Tuning a nanobody against an archaeal RelE/ParE toxin

The target, an archaeal RelE/ParE family toxin from a type II toxin-antitoxin system: MIFPIDLLRAARKELNKLDRKNAENILNHLAEIKLDPFRPRPGMNIDKVEGNRKPPAYRLRIGRLRIEYLVIEDEGKIVVFRIFMKKRSSDCR

The starting binder, a 114-residue nanobody: QVQLVESGGGLVQAGGSLRLSCAASGSVGNIVQMGWYRQAPGKQRELVAAILSTGGINYADSVKGRFTLSRDNAKNTVYLQMNSLKPEDTAVYYCNVFRIDEYWGQGTQVTVSS

The two are predicted to dock like this:
Amino acid sequence: MIFPIDLLRAARKELNKLDRKNAENILNHLAEIKLDPFRPRPGMNIDKVEGNRKPPAYRLRIGRLRIEYLVIEDEGKIVVFRIFMKKRSSDCR
Amino acid sequence: QVQLVESGGGLVQAGGSLRLSCAASGSVGNIVQMGWYRQAPGKQRELVAAILSTGGINYADSVKGRFTLSRDNAKNTVYLQMNSLKPEDTAVYYCNVFRIDEYWGQGTQVTVSS
């Protein structure tokens, strides 16, 4: 049914760099991901990451925050491998 | 660094009730989720009920209306009231805490006889 979260070292490091409010918000959203990691729904903006990955990767969007994860069904876990802040377009030019 | 103490399992006849409890201690700041999973022989561990630090409670469809999860925040303790028990509820019930890592209790057997 629902699998525990495994935050890889790089993702954990990025989480620890964020202020407390953002970090808590991410962790609360990850707790909701455990209920259904696949389906987008109100408050859970989930995209499938394009490509021929095995297993496929997913992205949760929270404002400018991006959390990317795998669902490894035969190991019974969700692996969060990347957390980052999307750059504002005003920062780019 | 979170220790979990579970209690309340046992043998009960179908239609009966049990109340499970789980107390968390140690590094209990910033617990995001507390709850219960269960595992029947030959099956994967499945969510039964969980409460988020924001107060939201989620139940598995198979237990909605029969099981009630509640929390005592002062004691970092959750209770699972299990009513109208059925033989298919027979499983080992595991307390679970999510912070950054997952923490698990040793499990308590619940057996529902017909």

The site is mostly helical, taking in the target's Arg12, Leu15, Asn16 and much of the stretch from Ala23 to Leu35, along with its N-terminal loop and the strand residues Ile5 and Leu7. Numbering is sequential along each chain and follows no antibody scheme. All structures and effects on binding here are computed, not measured. Each mutant is compared with the parent, the best design so far, which at the outset has no reliably modelled position on the toxin.

The first mutant, p.Leu52Arg + p.Phe98Val, ranks lower than the parent. It puts a charge in CDR2 and shrinks an aromatic side chain in CDR3. Neither design docks convincingly, so there are no contacts to explain the difference.

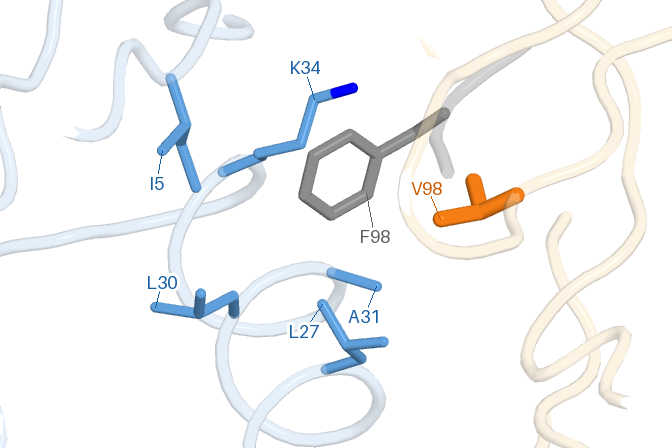
The p.Phe98Val substitution near target Ile5, Leu30, Ala31 and Lys34, with the old side chain gray, the new one orange and target residues blue. In every panel, a dashed line is a polar contact in that particular model; only those that persist from model to model count as bonds in the text.

With p.Gly29Ser + p.Asn30Gly + p.Phe98Tyr, the result is a predicted loss. A flexible glycine moves one place along CDR1 and the CDR3 ring gains a hydroxyl, but the pose remains too uncertain to interpret.

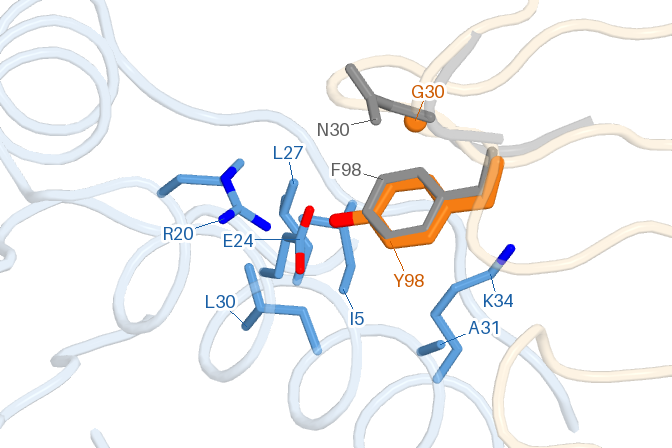
The p.Phe98Tyr and p.Asn30Gly substitutions with target Ile5, Glu24, Leu27 and Lys34.

The combination p.Asn58Leu + p.Phe98Leu + p.Glu102Phe is predicted to be harmful. Making CDR2 and CDR3 greasier at the expense of an amide and an acid still yields no dependable pose.

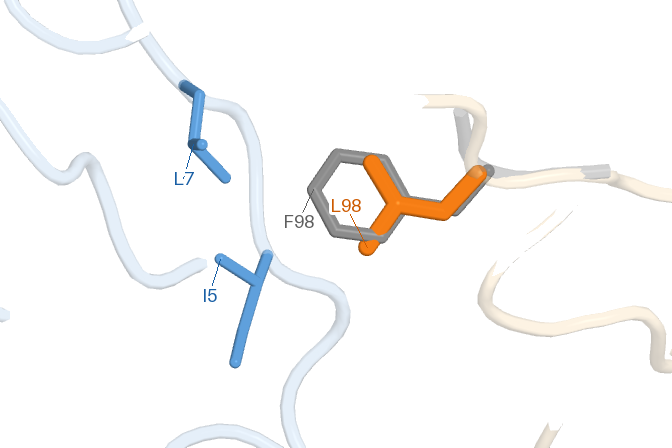
The p.Phe98Leu substitution near target Ile5 and Leu7, with the old binder laid onto the new pose.

In CDR1, p.Val32Pro is predicted to stabilize the complex greatly and becomes the parent. The nanobody now has a defined pose, with its proline against target Leu27. Proline restricts the backbone, so it may hold the loop in a shape that fits the helix. In this pose, binder Phe98 sits among target Ile5, Leu30, Ala31 and Lys34.

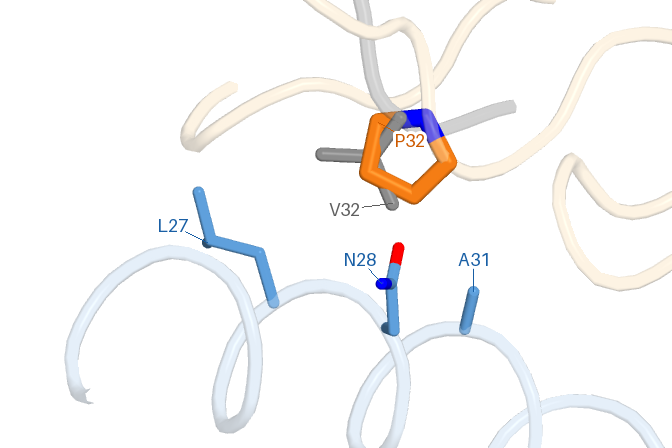
The p.Val32Pro substitution beside target Leu27, Asn28 and Ala31.

Next, p.Leu52Gly + p.Ile100Leu brings a large predicted loss. In the parent, binder Leu52 rests on target Ala31 and Glu32, and binder Ile100 on target Leu27. The mutant cannot be placed with confidence. Removing a whole side chain looks more disruptive than exchanging isomers, but the two effects are not separated.

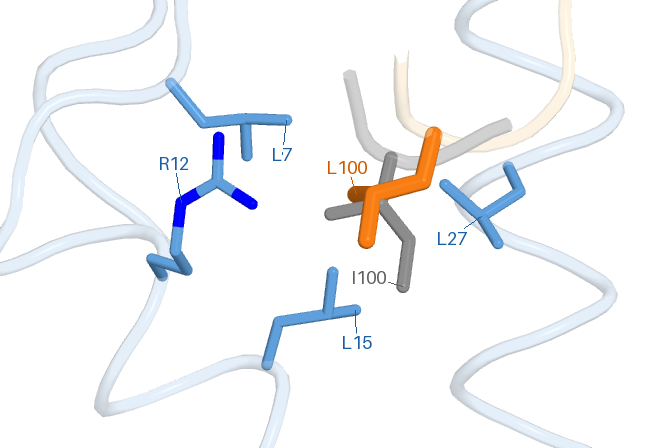
The p.Ile100Leu substitution among target Leu7, Arg12, Leu15 and Leu27.

The pair p.Leu52Tyr + p.Glu102Ile is predicted to diminish binding sharply, and the pose dissolves. Binder Glu102 normally lies against target Pro4, hydrogen bonds to the Ile5 backbone and forms a salt bridge with Lys34. An isoleucine side chain can make neither polar interaction, and the tyrosine may also be too bulky for the place that binder Leu52 fills.

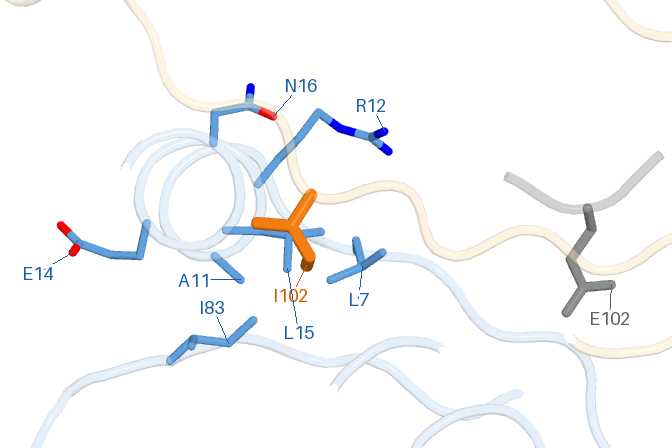
The p.Glu102Ile substitution near target Leu7, Ala11, Arg12 and Leu15, with the mutant laid onto the parent's pose.

The mutant p.Asn30Tyr + p.Phe98Tyr ranks far lower. Binder Tyr30 keeps the asparagine's hydrogen bond to target Asn28 and adds packing on Glu24, Leu27 and Asn28. Binder Tyr98 still meets target Ile5, Leu30 and Ala31 but leaves Lys34, against which binder Glu102 now packs. Two polar links also go, from binder Gln33 to target Lys34 and from binder Arg99 to target Glu24. The larger side chains may be distorting the fit despite the added contact.

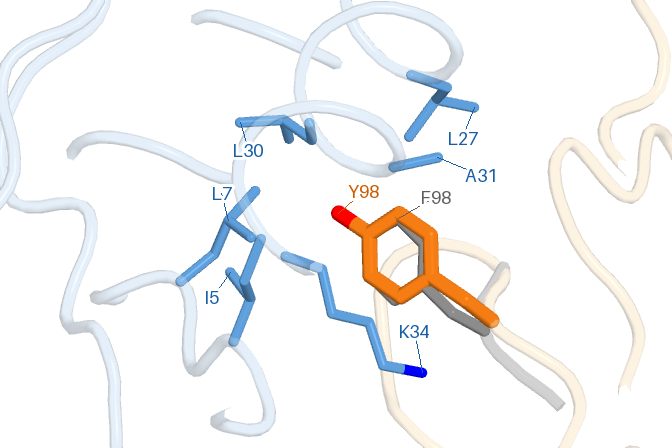
The p.Phe98Tyr substitution among target Ile5, Leu30, Ala31 and Lys34.

On its own, p.Phe98Ser is predicted to destabilize the complex severely. No reliable pose survives. A small polar side chain presumably cannot cover the nonpolar patch formed by target Ile5, Leu30, Ala31 and the stem of Lys34.

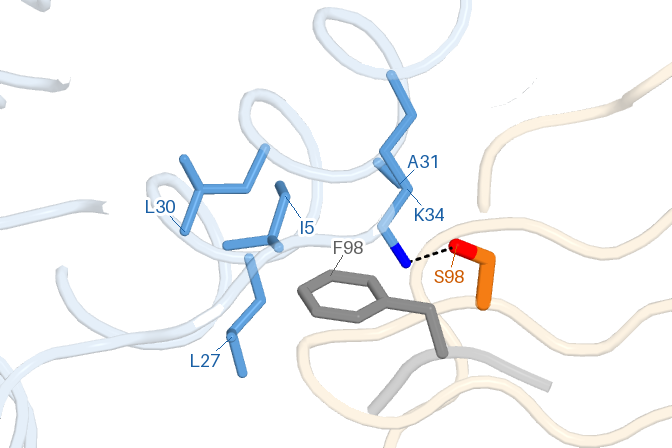
The p.Phe98Ser substitution facing target Ile5, Leu30, Ala31 and Lys34.

In CDR2, p.Asn58His is predicted to be harmless, with no real gain, and the parent stays. Both side chains lean on target Leu35, so the ring appears to do much the same job as the amide.

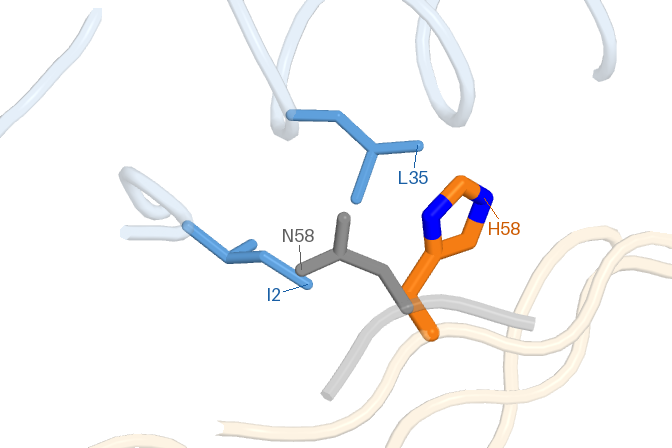
The p.Asn58His substitution near target Ile2 and Leu35.

For p.Ala50Ser + p.Ile100Gly + p.Glu102Gln, the predicted loss is large, and the pose becomes uncertain. Binder Ala50 only grazes target Ile2, so the other substitutions are likelier causes. Glycine removes the side chain that covers target Leu27, while glutamine keeps the shape of binder Glu102 but lacks the charge to pair with target Lys34.

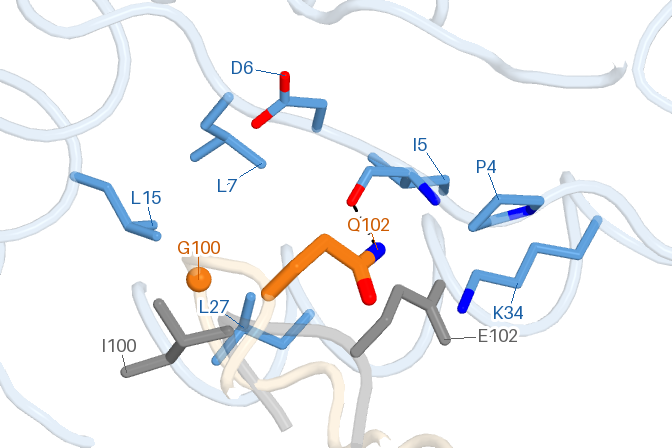
The p.Glu102Gln and p.Ile100Gly substitutions with target Pro4, Ile5, Leu27 and Lys34.

The pair p.Gln33Met + p.Ile100Arg is predicted to boost binding, and both are carried forward. In CDR1, methionine gives up the glutamine's hydrogen bond to target Lys34 but extends the packing from that residue to Ala31 and Leu35. In CDR3, arginine keeps the contact with target Leu27, reaches Leu15 and hydrogen bonds to Asn16. Its long stem and polar tip seem well matched to leucines bordered by an amide. Either substitution, or both, could account for the gain.

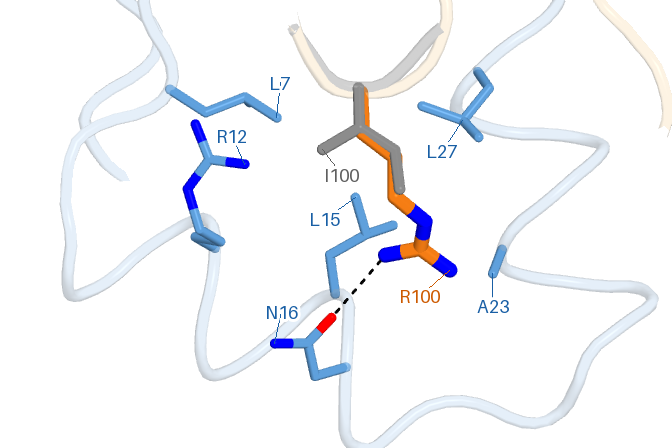
The p.Ile100Arg substitution with target Leu15, Asn16 and Leu27.

On this new parent, p.Leu52Gly + p.Ser53Glu is predicted to be very harmful. Binder Leu52 spans target Ala31, Glu32 and Leu35, whereas glycine holds no lasting contact. Binder Ser53 hydrogen bonds to target Asn28, which glutamate merely brushes. Binder Asn58 picks up target Ile2, apparently too little to make up for the loosened grip of CDR2 on the helix.

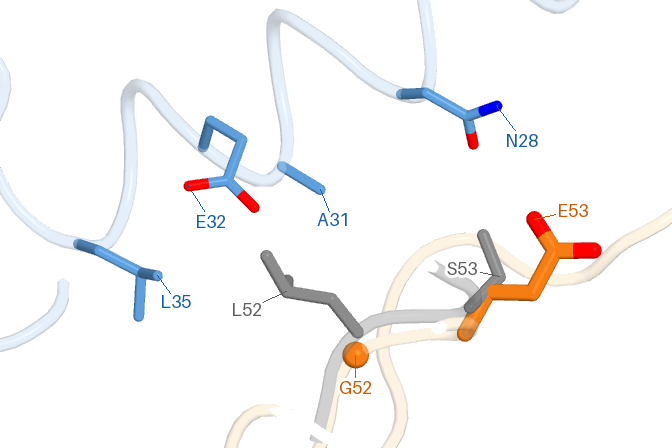
The p.Leu52Gly and p.Ser53Glu substitutions along target Asn28, Ala31, Glu32 and Leu35.

The single substitution p.Phe98Asn ranks far below the parent and leaves no trustworthy pose. Like serine, a short amide is probably a poor replacement for a ring that lies across target Ile5, Leu30, Ala31 and Lys34.

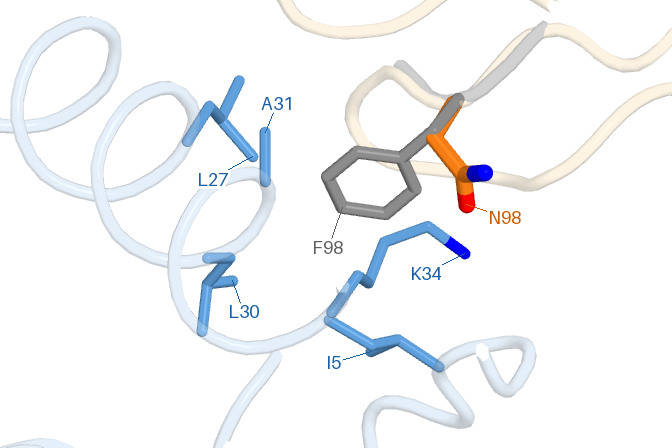
The p.Phe98Asn substitution near target Ile5, Leu30, Ala31 and Lys34, with the mutant laid onto the parent's pose.

With p.Asn58Val, predicted binding is essentially unchanged, and the parent is retained. Valine touches target Leu35 just as asparagine does, which suggests that this contact cares little about polarity.

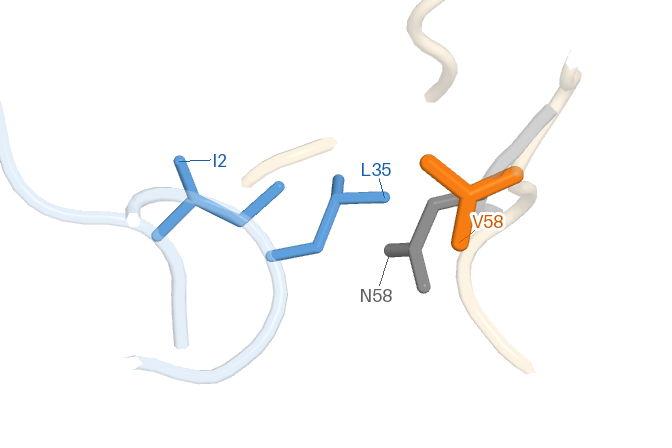
The p.Asn58Val substitution beside target Ile2 and Leu35.

The mutant p.Thr54Asp + p.Asn58Tyr is predicted to destabilize the complex. Binder Thr54 only skims target Asn28 and Glu32, and aspartate puts a negative charge close to that glutamate. Binder Tyr58 adds target Ile2 to the Leu35 contact, but binder Leu52 leaves target Ala31 and binder Arg99 loses its salt bridge to target Glu24. Charge repulsion is a plausible cause, though the tyrosine's bulk may contribute.

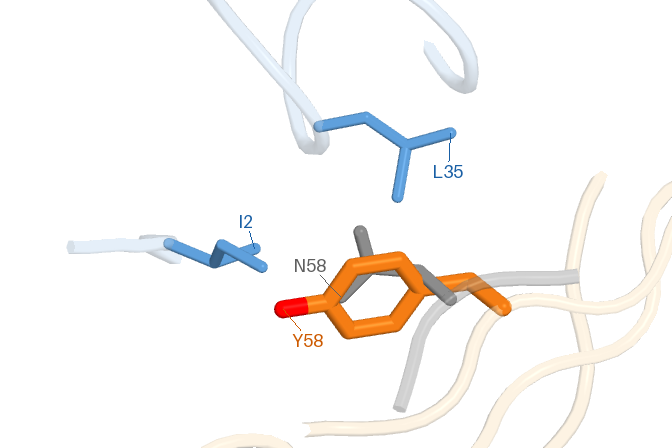
The p.Asn58Tyr substitution with target Ile2 and Leu35.

A large predicted loss follows from p.Ser53Gly + p.Phe98Lys, and the docking is no longer credible. Glycine lacks the hydroxyl that reaches toward target Asn28. Lysine would bring a positive charge to the nonpolar patch beside target Lys34, in keeping with the poor showing of other polar replacements for binder Phe98.

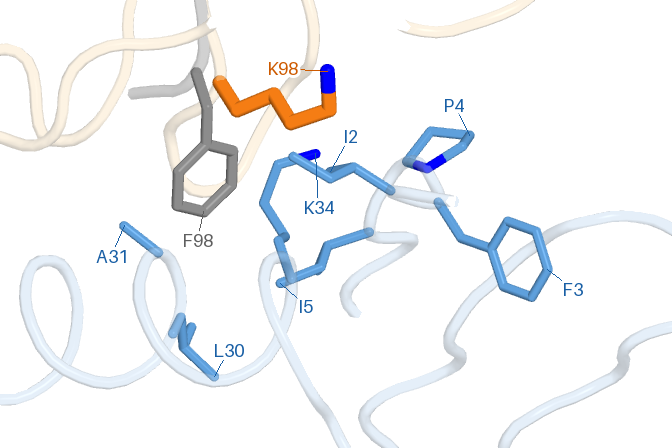
The p.Phe98Lys substitution near target Ile5, Leu30, Ala31 and Lys34, with the mutant laid onto the parent's pose.

The triple p.Thr54Ser + p.Asn58His + p.Arg99Lys ranks level with the parent and is not adopted. Binder Ser54 makes no persistent contact, and His58 stays on target Leu35. Binder Lys99 fails to keep the arginine's salt bridge to target Glu24, which binder Asn30 now packs against. That bridge therefore seems dispensable.

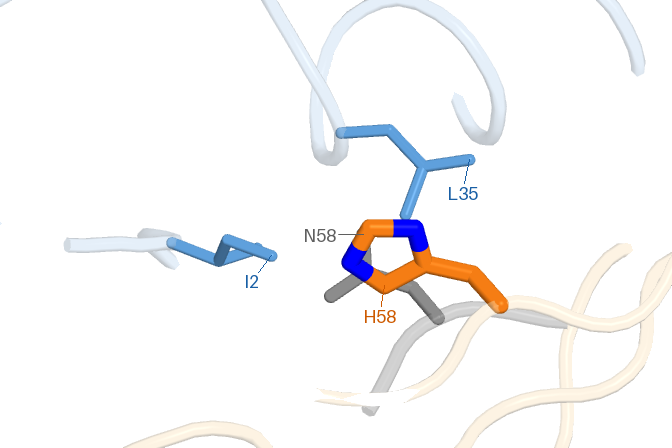
The p.Asn58His substitution next to target Ile2 and Leu35.

The triple p.Thr54Ser + p.Asn58His + p.Asn96His is predicted to be helpful and becomes the parent. Binder Ser54 grazes target Glu32, and His58 rests on target Leu35. In CDR3, His96 just reaches target Lys34, where asparagine had no stable contact. Binder Asn30 gains packing on target Glu24, while the Arg99 salt bridge and the contact of binder Leu52 with target Ala31 are lost. These small shifts do not explain the gain. Comparison with the previous mutant points toward His96, but that mutant also carried Lys99, so the credit is uncertain.

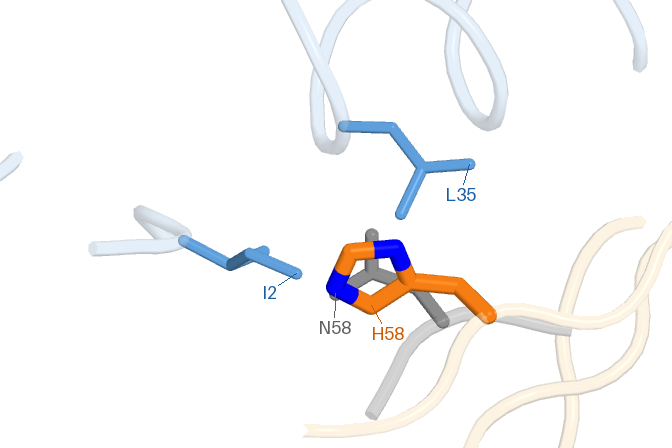
The p.Asn58His substitution shown with target Ile2 and Leu35.

The pair p.Arg100Ile + p.Glu102Leu is predicted to diminish binding greatly, leaving no defined pose. It removes the arginine that reaches target Leu15 and Asn16, along with the glutamate that ties CDR3 to target Ile5 and Lys34. Earlier parents dock with Ile100, so the lost glutamate is the stronger suspect, although it is never changed alone.

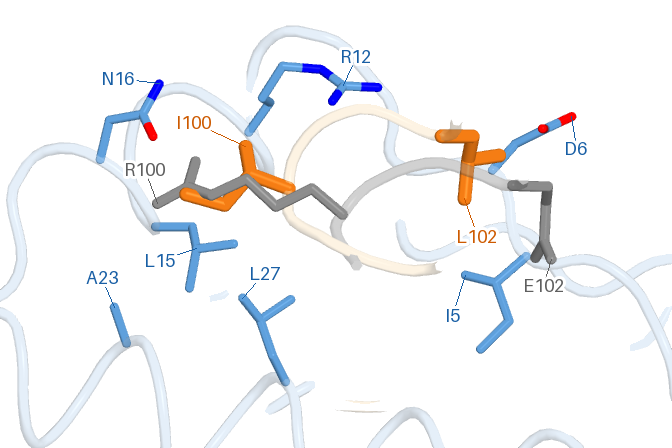
The p.Arg100Ile and p.Glu102Leu substitutions with target Ile5, Leu15, Asn16 and Leu27.

The best design overall carries p.Val32Pro + p.Gln33Met + p.Thr54Ser + p.Asn58His + p.Asn96His + p.Ile100Arg. It ranks far above the starting nanobody, and its interface is modelled with confidence.

Its sequence is: QVQLVESGGGLVQAGGSLRLSCAASGSVGNIPMMGWYRQAPGKQRELVAAILSSGGIHYADSVKGRFTLSRDNAKNTVYLQMNSLKPEDTAVYYCHVFRRDEYWGQGTQVTVSS

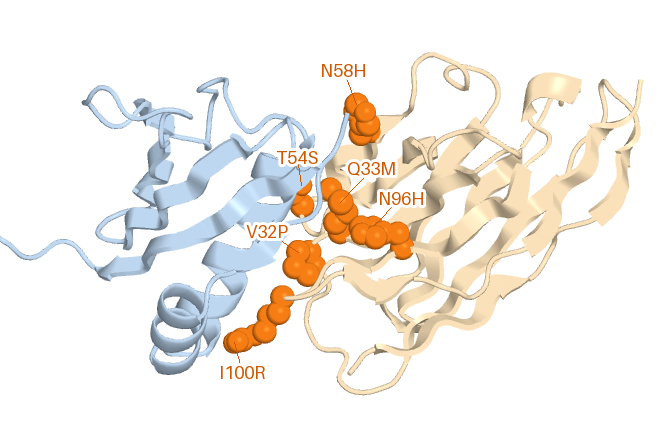
The whole final complex, with the target pale blue, the binder pale orange and the side chains that differ from the start as orange spheres.

For this target, the predictions favor a nonpolar core laid along the helix. Binder Pro32 belongs against target Leu27, and binder Phe98 on the patch around target Ile5, Leu30, Ala31 and Lys34. Binder Met33 and Leu52 extend that cover to target Leu35, and framework Leu47 meets target Ile2. Position 58 of the binder is more forgiving, accepting asparagine, histidine or valine.

Around the core, the predictions favor matched polar groups. Binder Glu102 engages the target's Ile5 backbone and Lys34, and binder Asp101 pairs with target Arg12. Binder Arg100 supplies a long stem for target Leu15 and Leu27 and a donor for Asn16, while binder Asn30 and Ser53 hydrogen bond to target Asn28. The clearest thing to avoid is a small or polar replacement for binder Phe98. On the evidence of combined substitutions, the predictions also disfavor glycine at binder position 52, loss of the acid at 102, and an acid at 54 facing target Glu32.